The target was a copper-binding protein from Pseudomonadaceae that folds as a four-helix bundle. Its site was a largely helical surface with both hydrophobic and charged side chains.

Target sequence: MTMVDYATGIRACSACAVACDECARACRQTDPQTLSRCMELSQDCADVCRLTALLMVRESEWAKILCRLCARTCEACAEECARQRLAECQECAQTCQHCAEECELLSEAA

The starting design was an 82-residue minibinder: PSMTEIFLEIFAEVLEEFLEARGGESSSEMSDEEKLELFEDVFEESLERAKEYFNEEEIEDLKHLAYGKAVKIYVPVMLRNQ

Computed backbone of the complex, before any changes:
Amino acid sequence: MTMVDYATGIRACSACAVACDECARACRQTDPQTLSRCMELSQDCADVCRLTALLMVRESEWAKILCRLCARTCEACAEECARQRLAECQECAQTCQHCAEECELLSEAA
Amino acid sequence: PSMTEIFLEIFAEVLEEFLEARGGESSSEMSDEEKLELFEDVFEESLERAKEYFNEEEIEDLKHLAYGKAVKIYVPVMLRNQ
């Protein structure tokens, strides 16, 4: 069995970071008081995804560890965003769930 | 300071204590599992100490709200201390 390299994870994290930034912007423009939890989690998730992608590109010894931490970050964000009706939150939740799954697989690869 | 700001200060203190307990070893000498365990243990100890300041509902909120914040702030710090 050939181990998956980082290319797929880099793309998943990059797409997730963009989706999370778009979600945070939509939350802020729609109702920042009601959507504050979703907005904060999305902002943090975007930042973690960018850091994780960067470390994967650099082949840092921390890349695999960040995949595990990123997966948990994305899961928390996806759970919160899935509760919101806003279309950008629903899309962010789906993208974060996919990113979390990819990151979890990468964190388990020997 | 906000709830998460107080938590992050606790996290910084706990992280420093855990690193000192290892005799000042750089994180680059740690295995992948040891690095993950270090971060997770610091996060859990920080939550335990945060109970001095926050009730159970607030602690549950911190588990979800603070995790990504701690990752984005303190993983870069751990990287720089190698």

Each variant was made from and compared with the best design so far, called the parent sequence. All structures and outcomes described here were predicted computationally, and none was measured in an experiment.

The first variant carried p.Lys35Tyr in binder helix 2, where the lysine formed a salt bridge with target Glu61 and lay against Trp62 and Ile65. Predicted affinity fell sharply. The tyrosine kept only the Trp62 contact, and binder Val75 and Met78 lost theirs with that ring. A rigid, neutral side chain probably could not replace the reach and charge of lysine.

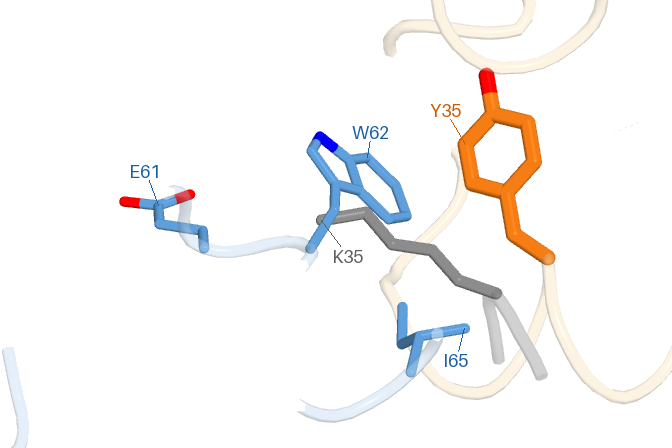
Binder change p.Lys35Tyr, with the old side chain in gray, the new one in orange, and target Glu61, Trp62 and Ile65 in blue. Dashes in these pictures mark polar contacts in a single prediction; some don't hold up in repeat predictions, and the text doesn't count them.

In p.Ser28Ala + p.Lys35Tyr + p.Phe43Trp, the same lysine was replaced along with a loop serine that grazed target Glu61 and a helix 2 phenylalanine that grazed Arg72. This variant was expected to be a much weaker binder. Ala28 had no stable contact, Trp43 remained marginal, and Tyr35 again reached only target Trp62. Binder Gln82 gained contact with Trp62, while binder Glu40 lost its salt bridge to Arg72. Replacing the lysine may have been enough to explain the result.

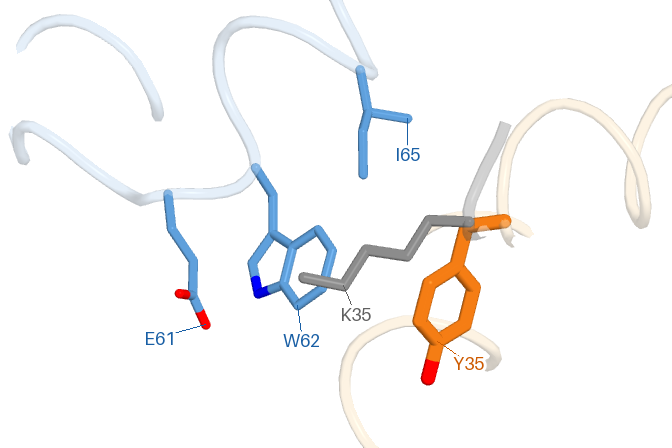
The p.Lys35Tyr change with target Glu61, Trp62 and Ile65.

Next came p.Ser26Lys + p.Phe39Trp + p.His64Asp. The loop serine had no stable target contact, the helix 2 phenylalanine rested on target Leu69, and the helix 3 histidine skimmed Arg37, Leu41 and Ala76. The modelled interface improved, and this became the parent sequence. Lys26 stayed free and Trp39 still met Leu69. Asp64 formed a salt bridge with target Arg37 and contacted Ala76, although it lay near the like-charged Glu79. Binder Lys63 gained a backbone hydrogen bond to target Arg72. The new charge pair was a plausible cause, but this variant did not separate the three changes.

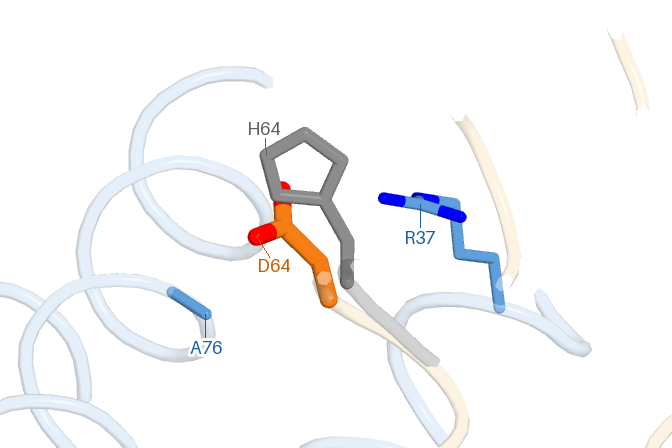
The p.His64Asp change with target Arg37 and Ala76.

The change p.Tyr67Phe removed the hydroxyl from a helix 3 ring lying against target Leu69 and Arg72. The predicted effect was neutral, and the parent sequence was kept. Phenylalanine made both contacts, suggesting that the hydroxyl contributed little.

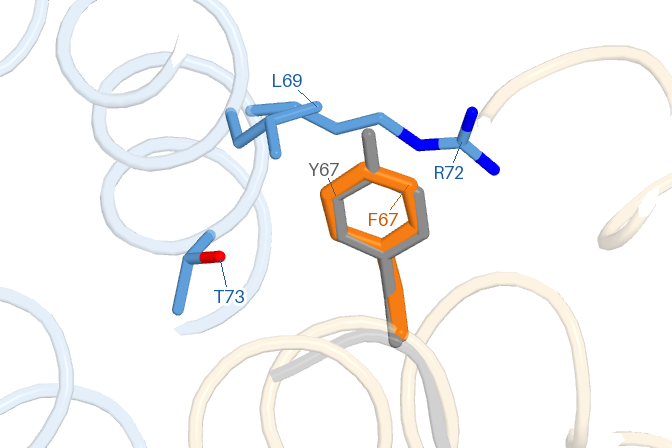
The p.Tyr67Phe change with target Leu69, Arg72 and Thr73.

One turn along, p.Val71Phe enlarged a residue nestled against target Val48 and Leu69. It was predicted to weaken binding greatly. The ring kept both partners and added Leu66, but binder Pro76 and Leu79 lost contact with target Leu51 and Leu55, respectively. The extra bulk may have lifted the end of helix 3.

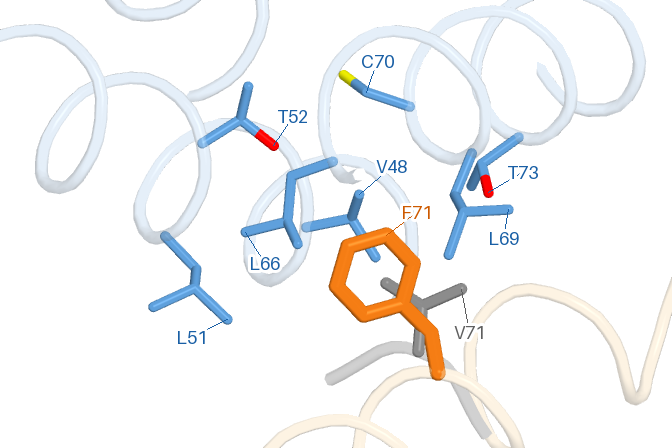
The p.Val71Phe change among target residues including Val48, Leu66 and Leu69.

With p.Asp64His, the aspartate that paired with target Arg37 and touched Ala76 reverted to histidine. Predicted affinity fell. Histidine only brushed target Leu41, Ala76 and Glu79, and the backbone hydrogen bond between binder Lys63 and target Arg72 disappeared. Because Lys26 and Trp39 remained in the binder, this isolated a benefit of Asp64, probably its charge pairing.

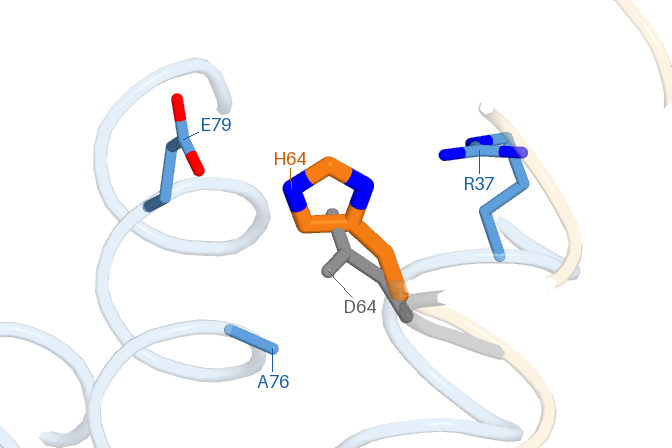
The p.Asp64His change with target Arg37, Ala76 and Glu79.

In a binder loop, p.Ser27Asn replaced a serine that rested on target Trp62. Predicted affinity was essentially unchanged, and the change was not retained. Asparagine made only glancing contact with the ring, implying that little depended on this interaction.

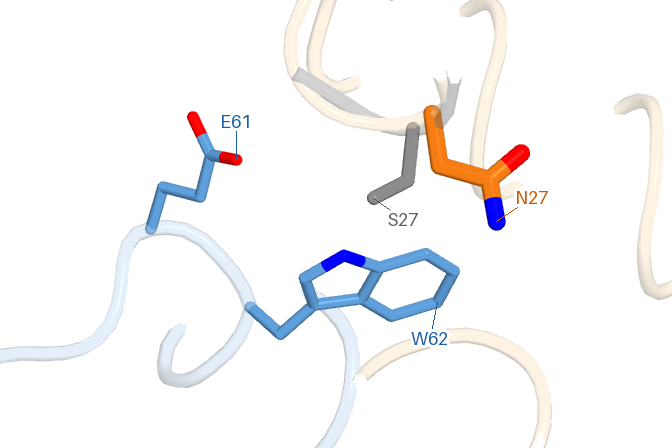
The p.Ser27Asn change with target Glu61 and Trp62.

The same serine beside target Trp62 lost its hydroxyl in p.Ser27Ala. The modelled interface neither improved nor deteriorated, so serine stayed. Alanine preserved the contact, and the hydroxyl appeared dispensable.

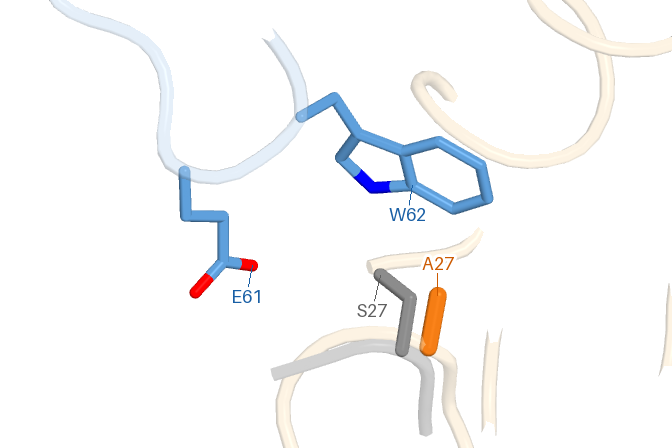
The p.Ser27Ala change with target Glu61 and Trp62.

The variant p.Ser27Lys + p.Asp32Arg + p.Asp64Phe altered that serine, a helix 2 aspartate touching target Ile65, and the aspartate paired with Arg37. The predicted effect was strongly negative. The binder shifted position, and none of the new residues held a stable target contact. Losing the Asp64 salt bridge probably contributed, as may the added positive charge near target arginines, but the individual effects were not resolved.

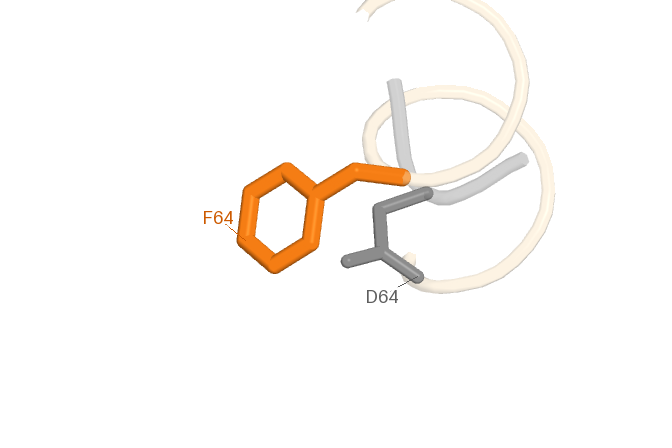
The p.Asp64Phe change, with the old binder superimposed on the new pose and no target residue near enough to draw.

Another combination was p.Lys35Thr + p.Asp61Asn + p.Asp64Pro. In this parent sequence the lysine lay against target Glu61, Trp62 and Ile65, and both helix 3 aspartates formed salt bridges with Arg37. The modelled interface deteriorated markedly. Thr35 retained Trp62 and Ile65 but not Glu61, Asn61 made a backbone hydrogen bond to Arg37, and Pro64 hardly reached the target. Removing both charge pairs and placing proline in a helix were plausible costs, though no single change could be blamed.

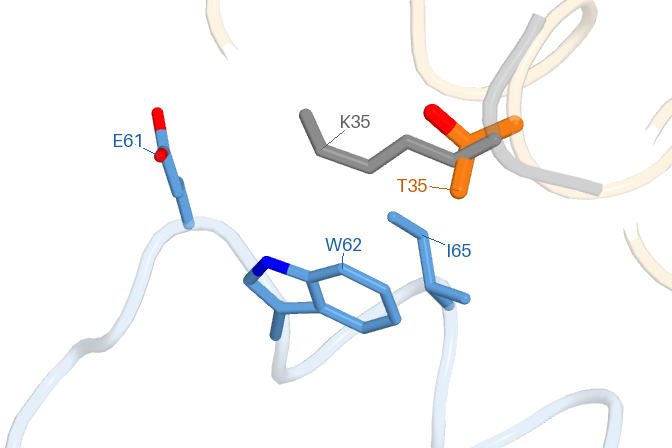
The p.Lys35Thr change with target Glu61, Trp62 and Ile65.

In p.Phe43Asp + p.Val71Phe + p.Leu79Trp, the phenylalanine had grazed target Arg72, the valine had met Val48 and Leu69, and the helix 3 leucine had touched Leu55 and Trp62. A far weaker binder was expected. The variant could not be placed reliably on the target, so contacts offered no explanation, although p.Val71Phe had already been unfavorable alone.

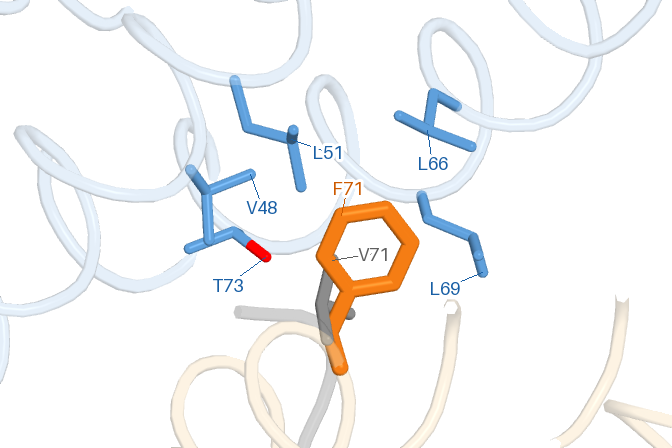
The p.Val71Phe change among target residues including Val48, Leu51 and Leu69.

The single change p.Lys35Tyr was then made in the current parent sequence, at the lysine contacting target Glu61, Trp62 and Ile65. Predicted affinity fell steeply, and no dependable binding arrangement emerged. Together with the first variant, this suggested that tyrosine suited the position poorly in either background.

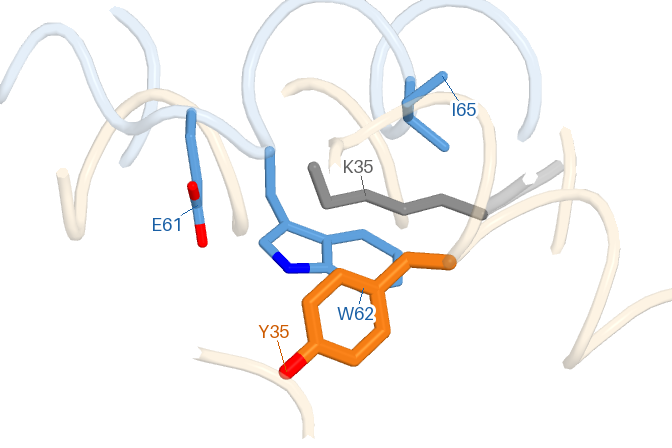
The p.Lys35Tyr variant superimposed on the earlier design's pose, with target Glu61, Trp62 and Ile65.

In helix 3, p.Gly68Trp replaced a glycine in light contact with target Asp44, Val48 and Thr73. The change was predicted to weaken binding severely. The binder's placement became uncertain, possibly because the helices approached too closely here to admit an indole ring.

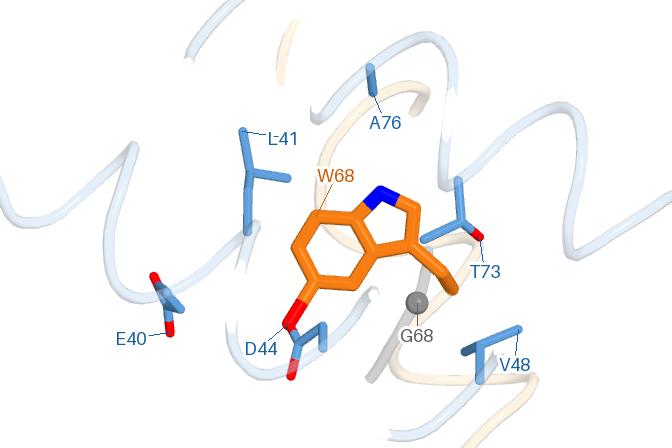
The p.Gly68Trp change among target residues including Asp44, Val48 and Thr73.

The change p.Lys72Met replaced a helix 3 lysine that lay against target Asp44 and Asp47 and formed salt bridges with both. Predicted affinity rose, and the variant became the parent sequence. Methionine contacted target Asp47, Val48 and Leu51. Elsewhere, binder Asp64 gained a salt bridge to Arg72 and Tyr67 reached Thr73, while binder Pro76 and Leu79 lost Leu51 and Leu55. Covering hydrophobic surface with a flexible side chain apparently outweighed the lost salt bridges, which often contribute little when exposed to water.

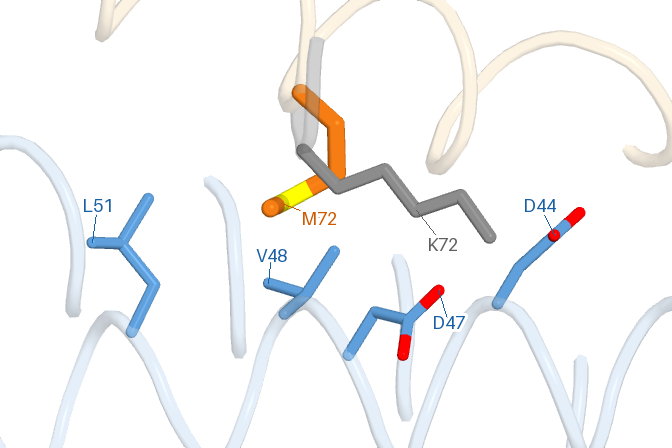
The p.Lys72Met change with target Asp44, Asp47, Val48 and Leu51.

With p.Tyr67Ser, a small polar residue replaced the ring lying on target Leu69, Arg72 and Thr73. The predicted effect was negative. Serine made no lasting contact, and target Arg72 lost its bonds to binder Lys63 and Asp64, pairing instead with binder Glu40. The ring probably provided packing and helped position the arginine.

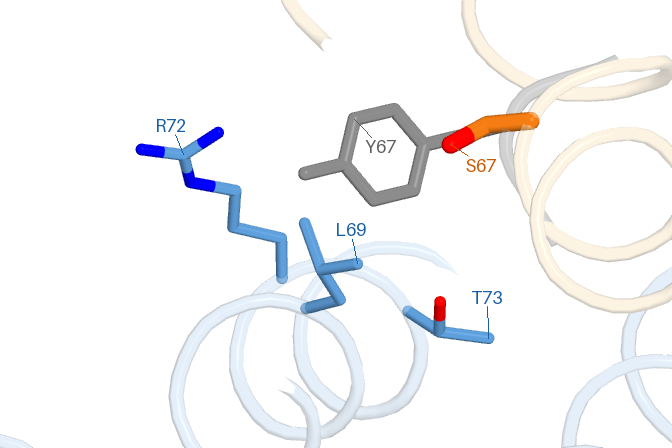
The p.Tyr67Ser change with target Leu69, Arg72 and Thr73.

The same tyrosine, with the same target partners, was exchanged in p.Tyr67Phe. This variant was expected to bind about as well as the parent sequence and was not adopted. Phenylalanine kept Leu69 and Arg72 but not Thr73, and binder Lys35 lost its salt bridge to target Glu61. Again, the ring seemed to matter more than its hydroxyl.

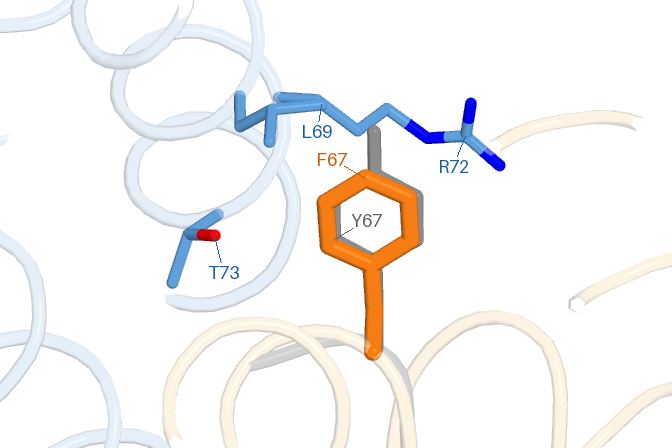
The p.Tyr67Phe change with target Leu69, Arg72 and Thr73.

The best design overall carried p.Ser26Lys + p.Phe39Trp + p.His64Asp + p.Lys72Met. Its interface was modelled with confidence, and it was expected to be a much stronger binder than the starting design.

Final sequence: PSMTEIFLEIFAEVLEEFLEARGGEKSSEMSDEEKLELWEDVFEESLERAKEYFNEEEIEDLKDLAYGKAVMIYVPVMLRNQ

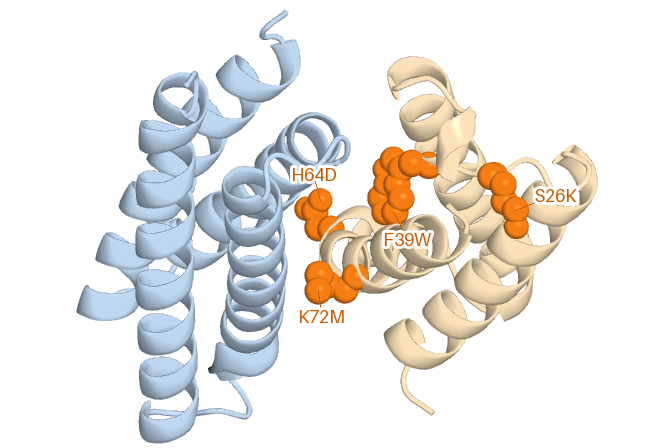
The final complex, with the target in pale blue, the binder in pale orange, and side chains that differ from the start as orange spheres.

Against this target, the predictions favored hydrophobic packing flanked by charge pairs. On binder helix 3, that meant a compact Val71 against target Val48 and Leu69, a flexible, nonpolar Met72 against Val48 and Leu51, and either tyrosine or phenylalanine at position 67 against Leu69 and Arg72. At the flanks, they favored an acidic Asp64 facing target Arg37 and Arg72, and a long, basic Lys35 reaching target Glu61 beside Trp62 and Ile65. Binder Trp39 on target Leu69, Asp61 on Arg37, and Tyr74, Met78 and Leu79 around Trp62 also formed part of the interface, although their contributions were not isolated. Binder position 27 tolerated alanine or asparagine. The predictions disfavored bulky rings at binder positions 68 and 71, tyrosine at 35, and loss of either the ring at 67 or the negative charge at 64.